# An antibody Fv against a DUF1007 family protein

The target is a DUF1007 family protein from Rhodospirillales.

Target sequence: MIRRFAAITLALSCLVAAQPAAAHPHVFIDNRVTFVFDGGKVTALRLHWVFDEIFSDSLLGQFDADGDGTFDKLESGAVGEGVLPNLQMFNYFTYIWIDGKQLDPIKPTDFIASADDARMVTFQMKVPLPQPVDPRTAAVAAEIYDREYYVQVDLAQQDPVLLENADGVPCSTMVRDDTESAYFGGVIIPQEISLQCRQ

Starting heavy (HC) and light (LC) variable domains, each numbered sequentially: VH: EVKLEESGGGLVQPGGSMKLSCAASGFTFSRYTMNWVRQSPEKGLEWVAEIGSKAQGYAIYYAESVKERFTILRDDSKSSVYLQMNSLRAEDTGIYYCSRLVGRLIFLNDPKGAVWGAGTTVTVSS VL: DIQMTQSPTSLSASVGETVTITCRTSENVILLLTWYQQKQGKSPQVLVYNAQNLKDGVPSRFSGSGSGTQYSLKINSLQPEDFGTYYCQHNLDVPVTFGGGTKLEIK

Structure prediction before any mutation:
């Protein structure tokens, strides 16, 4: 009888401990990453970001000039011009390592903004590597997250990491929790994506 | 040119009422959160109230010092924001600015930054 | 409420000097910090937004920096037209708050 009350009290204590630092995100991103191959080597990453409904509505309100709930090519270009300089301040939330050495700077290309029938806005962009990388001989890893926690970036539930133009490449994708880079008192743990290849 | 013009200030007795108006031009008014900010020698710059954009559902917030006495309103068809001030106190004396502040959505903040009107003076005195 | 503490409260400097004004915040404002210049009898004018981005038309001798709870405005090679009062402001959450100001006098 008495031990059951103690267990309930302990559970309530755990709920109090789930309220860490006051910082909370203002923007949510559902993230999908593609490793882009050419001739058996990785040449770029492609990022696919779906924004939450509130931020999507703000983007449409600001950049959808004709109010049709989508972006044409000119409007997509205007979105890129408006947001990419600000994203640069956060390193585009993108951290890439080749053999444990971080690429810095990175320079995204081929920016496209679009919206679906549910008015959810998507950004697509490509992050070229400086040189093609053979993932069988060099480790390739990336994390997509905001170190300031203004934005919460989650890997997509379905097909979070993809391969493009990788026919016959003996590689698969891996996702792990990067506990060494945990922040906000260990509450936020970035997810590392990487390639595992047969020699 | 982006422009904000306040009007409606003047002398009022304690306990009185006054309505400030702000007319906006040069931008798509309905896309922006609008603010009233006041300035006095004693308190400096003090945010008074905001009313959200159409995308923000026209959400309204007040400084604690003016809550339940002041009402912010907007009319997007007239590109205008208003401040109805009731039960005025001497401490409400100051210059009242209409402002489009730099927003909370950091990726959407643009190089034109915030826009302020020239202000309208409110004096609450016997 | 997020408290904004500017220092110094007043500053006297000569033309051609470099000065730094600081703004401490009681909470992380996540780069949502704006610097203003106010000339006597005028409304505040934006110099820097998002902590480090210069407003179009502001001279490049102005720069903003910082993160977390500590932010700075730096003015290189002071000019006579730079005297006035400088304010920091956050817009992370309501209530929006301003620093107490820094009066810059040129000597």
């Amino acid at each position: 009888m008495i031990r059951r009350f103690a267990a309930i009290t302990l559970a309530l204590s755990c709920l109090v401990a789930a309220q860490p630092a006051a910082a909370h995100p203002h923007v949510f991103i559902d993230n999908r990453v593609t490793f882009v191959f050419d001739g058996g080597k990785v040449t770029a990453l492609r990022l696919h970001w779906v924004f939450d409904e509130i931020f999507s509505d703000s983007l449409l309100g600001q950049f959808d000039a004709d109010g049709d709930g989508t972006f044409d090519k000119l409007e997509s270009g205007a979105v890129g011009e408006g947001v990419l300089p600000n994203l640069q301040m956060f390193n585009y939330f993108t951290y890439i390592w080749i053999d444990g050495k971080q690429l810095d700077p990175i320079k995204p290309t081929d920016f496209i903004a679009s919206a679906d029938d549910a008015r959810m806005v998507t950004f697509q962009m490509k992050v070229p590597l400086p040189q093609p990388v053979d993932p069988r001989t060099a480790a390739v890893a990336a994390e997509i997250y905001d170190r300031e926690y203004y934005v919460q970036v989650d890997l997509a539930q379905q097909d979070p990491v993809l391969l493009e133009n990788a026919d016959g490449v003996p590689c698969s994708t891996m996702v792990r929790d990067d506990t060494e880079s945990a922040y906000f008192g260990g509450v936020i743990i970035p997810q590392e994506i990487s390639l595992q290849c047969r020699q | 040119e982006v422009k904000l013009e306040e009007s409606g200030g003047g002398l009022v007795q304690p306990g009185g009422s006054m309505k400030l108006s702000c007319a906006a031009s040069g931008f798509t008014f309905s896309r922006y959160t609008m603010n009233w900010v006041r300035q006095s020698p004693e308190k400096g710059l003090e945010w008074v109230a905001e009313i959200g954009s159409k995308a923000q559902g026209y959400a309204i917030y007040y400084a604690e010092s003016v809550k339940e006495r002041f009402t912010i309103l907007r009319d997007d068809s007239k590109s205008s924001v208003y401040l109805q001030m009731n039960s005025l106190r001497a401490e409400d004396t100051g210059i009242y600015y209409c402002s489009r502040l730099v927003g909370r959505l950091i990726f959407l903040n643009d190089p034109k930054g915030a826009v302020w009107g020239a202000g309208t003076t409110v004096t609450v005195s016997s | 409420d997020i408290q904004m503490t500017q220092s110094p409260t007043s500053l006297s400097a000569s033309v051609g000097e470099t000065v730094t004004i600081t703004c401490r915040t009681s909470e992380n404002v996540i780069l949502l910090l704006t610097w203003y210049q106010q000339k006597q009898g005028k409304s505040p004018q934006v110099l820097v937004y998002n902590a480090q981005n210069l407003k179009d038309g502001v001279p490049s001798r102005f720069s903003g920096s910082g993160s977390g709870t500590q932010y700075s405005l730096k003015i290189n090679s002071l000019q006579p037209e730079d005297f006035g009062t400088y304010y920091c402001q956050h817009n992370l959450d309501v209530p929006v708050t301003f620093g107490g100001g820094t009066k810059l006098e040129i000597k």

Nothing here has been measured: all structures and effects on binding are a model's predictions.

## CDR-H3 and the surrounding loops

The first design carries HC Gly103→Pro, which is predicted to be deleterious. The CDR-H3 glycine makes no lasting contact with the target, yet with proline the model cannot place the antibody reliably. Proline restricts the backbone and may exclude a loop shape that glycine allows.

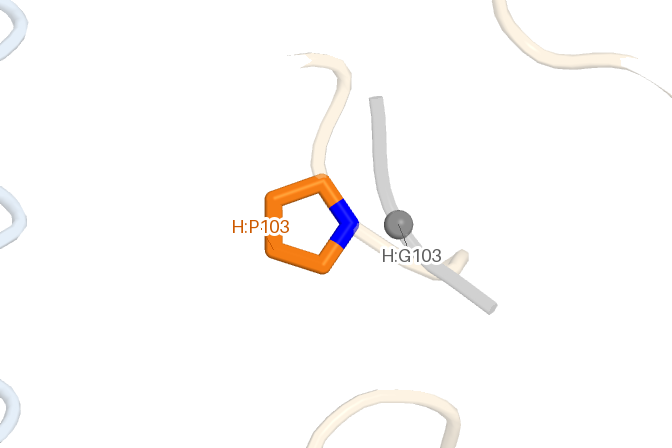
HC Gly103→Pro, with the old side chain gray and the new one orange; target residues, blue in close-ups, are too distant to appear. Only one of the repeated predictions is pictured each time, with dashes for its possible hydrogen bonds; the text follows the consensus of the predictions, so the two can differ.

With HC Val102→Pro and HC Ile106→Val, the modelled interface deteriorates. HC Val102 has no stable contact, but HC Ile106 lies against the target's Phe90 and Tyr150, and its backbone hydrogen bonds to Asn86 and Tyr150. The mutant's placement is uncertain, and either a distorted loop or a smaller side chain could be responsible.

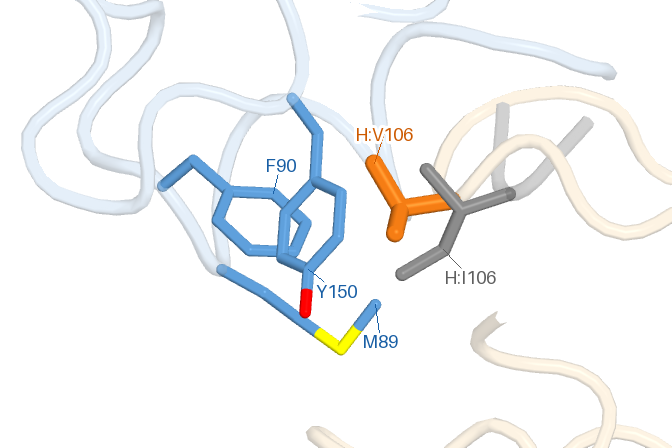
HC Ile106→Val beside the target's Met89, Phe90 and Tyr150.

Pairing HC Arg31→Pro in CDR-H1 with HC Ile106→Thr lowers predicted affinity. The arginine rests on the target's Gly61 and Gln62 and hydrogen bonds to their backbone, which proline's side chain cannot do. Threonine brings a hydroxyl to an aromatic patch. No dependable complex emerges, and the two effects cannot be separated.

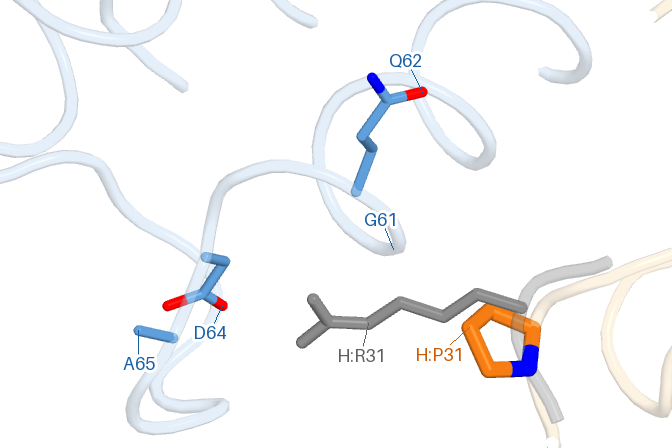
HC Arg31→Pro, overlaid on the parent's pose, near the target's Gly61, Gln62, Asp64 and Ala65.

HC Phe107→Arg together with LC Leu92→Gln is predicted to be harmful. The phenylalanine fills a hydrophobic pocket formed by the target's Phe55, Leu87, Phe90, Phe93, Tyr150 and Val151, while the CDR-L3 leucine touches His26. The mutant has no clear binding mode. Burying a charge is a likely cost, though the LC mutation may contribute.

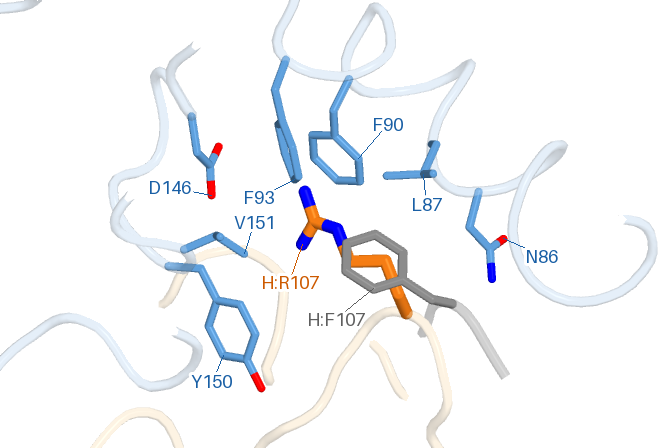
HC Phe107→Arg among the target's Leu87, Phe90, Phe93, Tyr150 and Val151.

Predicted affinity is lower with HC Leu105→Thr and LC Asn28→Gln. The leucine leans on the target's Phe55, and the CDR-L1 asparagine only grazes Glu148. The model cannot settle on an orientation for this design. Threonine may cover Phe55 poorly, but it is not tested alone. The parent sequence is still the starting one.

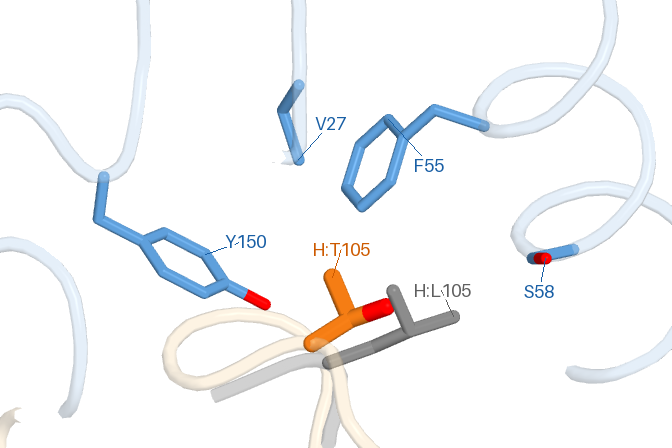
HC Leu105→Thr near the target's Val27, Phe55, Ser58 and Tyr150.

The next design combines HC Leu105→Tyr with LC Leu92→Phe, and the modelled interface improves. Where leucine reaches only the target's Phe55, tyrosine also meets His26, Val27 and Ser58. LC Phe92 keeps the contact with His26. The broader aromatic surface plausibly helps, although neither mutation can be credited individually. Both enter the parent sequence.

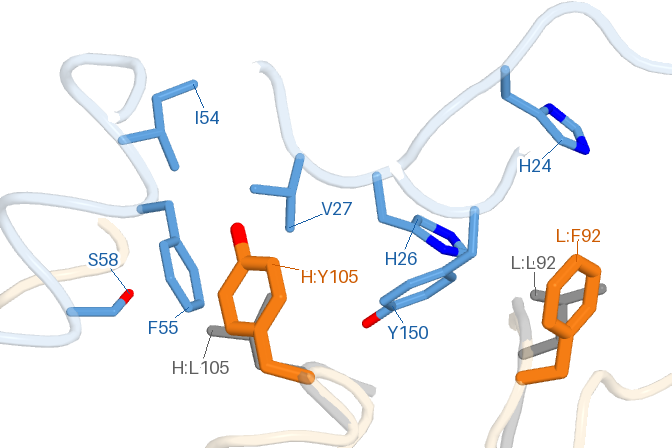
HC Leu105→Tyr and LC Leu92→Phe with the target's His26, Val27, Phe55, Ser58 and Tyr150.

HC Pro111→Lys is predicted to be beneficial and is carried forward. Neither residue touches the target consistently at this stage, so contacts do not explain the gain. Removing proline may let CDR-H3 relax into a more suitable shape.

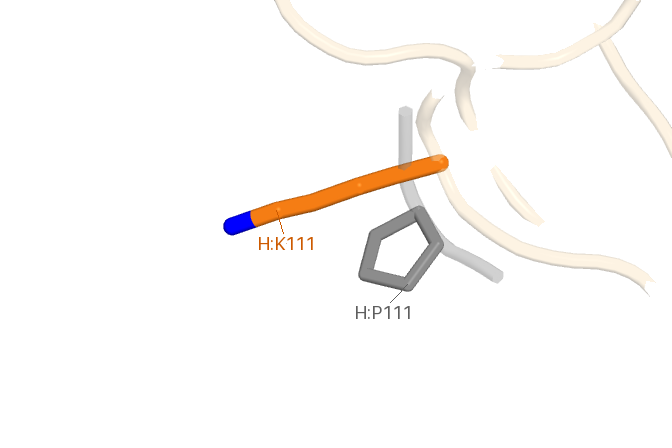
HC Pro111→Lys, with no target residue near enough to draw.

## The CDR-H2 edge

HC Gln56→Glu is predicted to be neutral. Glutamine has no persistent contact here, and glutamate merely brushes the target's Ser58. A charge at such a peripheral position can probably stay solvated. The parent sequence keeps glutamine.

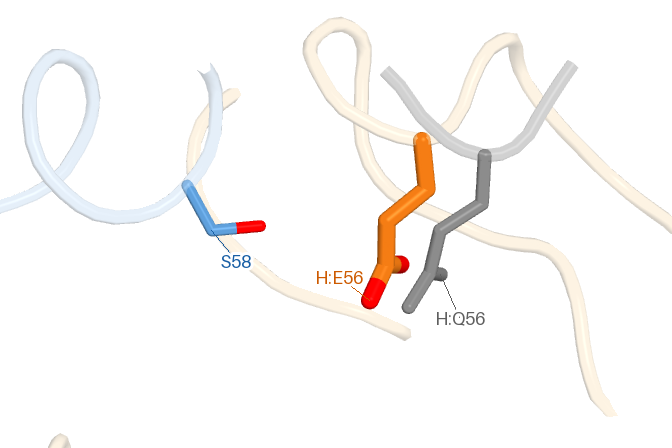
HC Gln56→Glu near the target's Ser58.

Next door, HC Ala55→Leu gives lower predicted affinity and is dropped. Both residues sit against the target's Asp57, so the larger one finds no new partner. Extra hydrocarbon beside a carboxylate may crowd it or hinder its hydration.

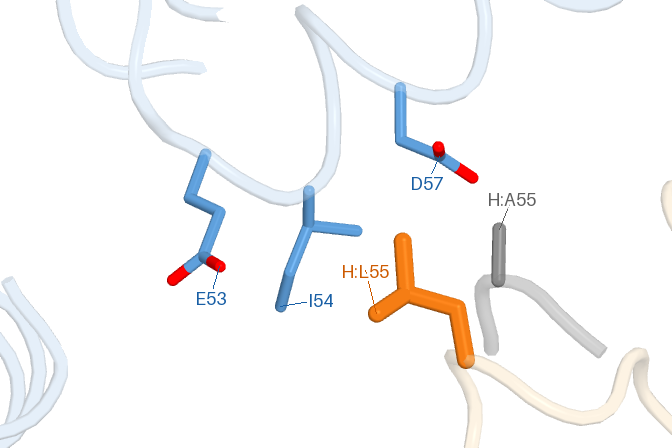
HC Ala55→Leu beside the target's Glu53, Ile54 and Asp57.

## The hydrophobic pocket and its rim

The modelled interface deteriorates with HC Tyr105→Phe and HC Asn109→Asp. Phenylalanine retains the target's Val27, Phe55 and Ser58 and adds a backbone hydrogen bond to Tyr150, but loses His26. The asparagine scarcely reaches Asn86, whereas aspartate lies against Gly82 and hydrogen bonds through its backbone to Gln62 and Gly82.

Nearby, HC Phe107 gains the target's Val27 and Phe51, while HC Leu108 loses its contact with Ser58 and its hydrogen bond to Gln62. The new contacts thus bring no net benefit. The missing hydroxyl could matter, as could a negative charge near the target's Glu81.

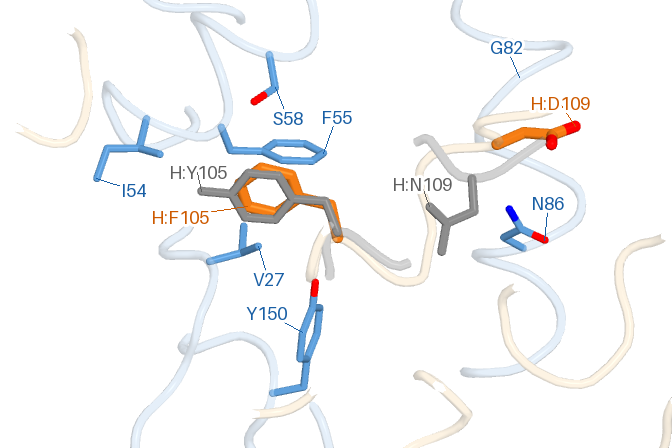
HC Tyr105→Phe and HC Asn109→Asp with the target's Val27, Phe55, Ser58, Gly82, Asn86 and Tyr150.

HC Phe107→His, on its own, is predicted to be strongly deleterious. Phenylalanine occupies the target's hydrophobic pocket and makes a backbone hydrogen bond to Asn86; with histidine, no convincing complex forms in the model. Histidine is aromatic too, but smaller and more polar. As with arginine, the inference is that this pocket wants a nonpolar occupant.

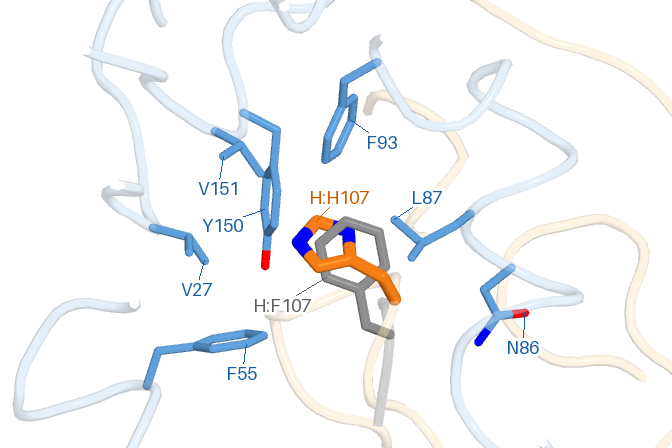
HC Phe107→His among the target's Val27, Phe55, Leu87, Phe93, Tyr150 and Val151.

Predicted affinity is much lower for HC Asn109→Tyr with LC Asn28→Val. In the current parent sequence, HC Asn109 sits just within reach of the target's Asn86, and LC Asn28 hydrogen bonds to Glu148. Valine's side chain cannot make that bond, and tyrosine may be too bulky beside the helix carrying Asn86. The mutant's position is unresolved, leaving either explanation open.

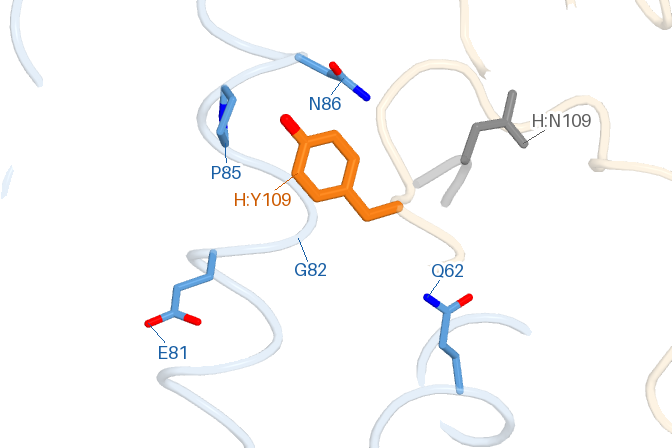
HC Asn109→Tyr near the target's Gln62, Glu81, Gly82, Pro85 and Asn86.

HC Ile106→Pro with HC Asn109→Gln is predicted to be helpful. Proline keeps the packing against the target's Phe90 and Tyr150 and the backbone hydrogen bond to Asn86. It gives up Met89 and, lacking an amide hydrogen, the bond to Tyr150. Glutamine makes the Gln62 and Gly82 contacts seen with aspartate, but is uncharged and also hydrogen bonds to Asn86.

The surrounding loop adjusts. HC Phe107 gains the target's Val27, HC Leu108 gains Phe63, and the HC Lys111 backbone bonds to Gln62. Meanwhile HC Arg104 leaves His26, and HC Tyr105 and HC Leu108 leave Ser58. Proline may stiffen a suitable loop shape while glutamine secures its flank, though their shares are unknown. Both join the parent sequence.

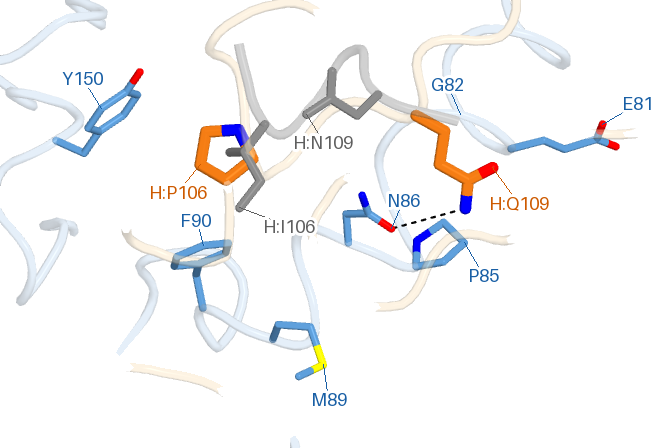
HC Ile106→Pro and HC Asn109→Gln with the target's Gly82, Asn86, Met89, Phe90 and Tyr150.

## The interface periphery

HC Gln56→Glu returns alongside HC Asp110→Gln, and the pair is predicted to be harmless. Either residue at HC 56 now rests on the target's Ile54, and either at HC 110 only skims Gln62. HC Ala55 picks up Ile54 and HC Tyr105 regains Ser58, without evident benefit. Charge seems to matter little at these edges, and the parent sequence stays unchanged.

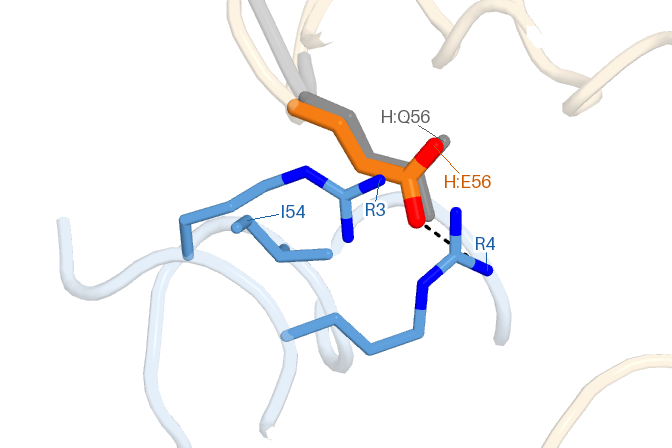
HC Gln56→Glu near the target's Arg3, Arg4 and Ile54.

With LC Ile30→Lys, the modelled interface deteriorates sharply. The CDR-L1 isoleucine packs against the target's Phe90, Glu148 and Tyr150. Lysine forms a salt bridge with Glu148 and hydrogen bonds to its backbone, but abandons both aromatic rings. The ion pair apparently cannot repay the lost hydrophobic packing.

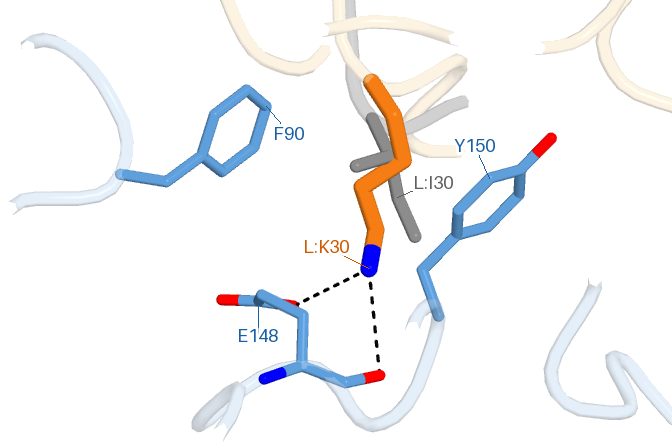
LC Ile30→Lys beside the target's Phe90, Glu148 and Tyr150.

## The interface as a whole

The best design carries HC Leu105→Tyr, HC Ile106→Pro, HC Asn109→Gln, HC Pro111→Lys and LC Leu92→Phe. Its predicted affinity is much higher than that of the starting antibody, although the modelled interface is only moderately certain.

Final sequences: VH: EVKLEESGGGLVQPGGSMKLSCAASGFTFSRYTMNWVRQSPEKGLEWVAEIGSKAQGYAIYYAESVKERFTILRDDSKSSVYLQMNSLRAEDTGIYYCSRLVGRYPFLQDKKGAVWGAGTTVTVSS VL: DIQMTQSPTSLSASVGETVTITCRTSENVILLLTWYQQKQGKSPQVLVYNAQNLKDGVPSRFSGSGSGTQYSLKINSLQPEDFGTYYCQHNFDVPVTFGGGTKLEIK

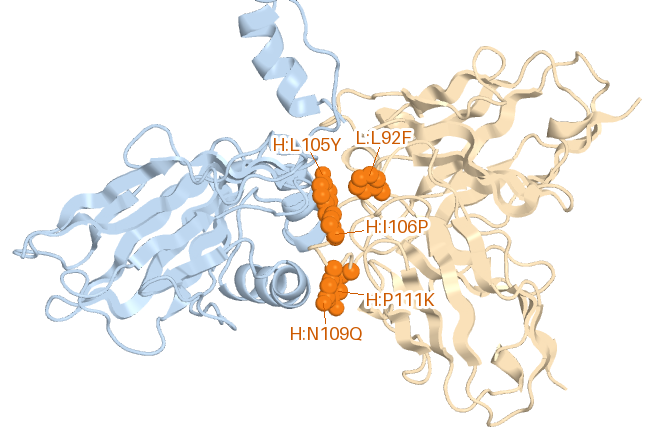
The final complex, with the target pale blue, the binder pale orange and the mutated side chains as orange spheres.

The predictions favor a hydrophobic CDR-H3 tip. HC 107 wants phenylalanine in the pocket lined by the target's Val27, Phe55, Leu87, Phe90, Phe93 and Val151. Around it, HC Tyr105 covers Val27 and Phe55, HC Pro106 covers Phe90 and Tyr150, and HC Leu108 meets Phe55, Leu59 and Phe63. LC 30 needs a nonpolar side chain against the target's Phe90 and Tyr150, with LC Phe92 also ending up on Tyr150.

At the rim, the favored design uses neutral amides: HC Gln109 bonds to the target's Asn86, and LC Asn28 to Glu148. It keeps glycine at HC 103, a small residue at HC 55 and lysine at HC 111. The predictions argue against polar residues in the pocket, extra bulk beside the target's Asp57, proline at HC 103 or HC 111, and trading packing on aromatic rings for a salt bridge.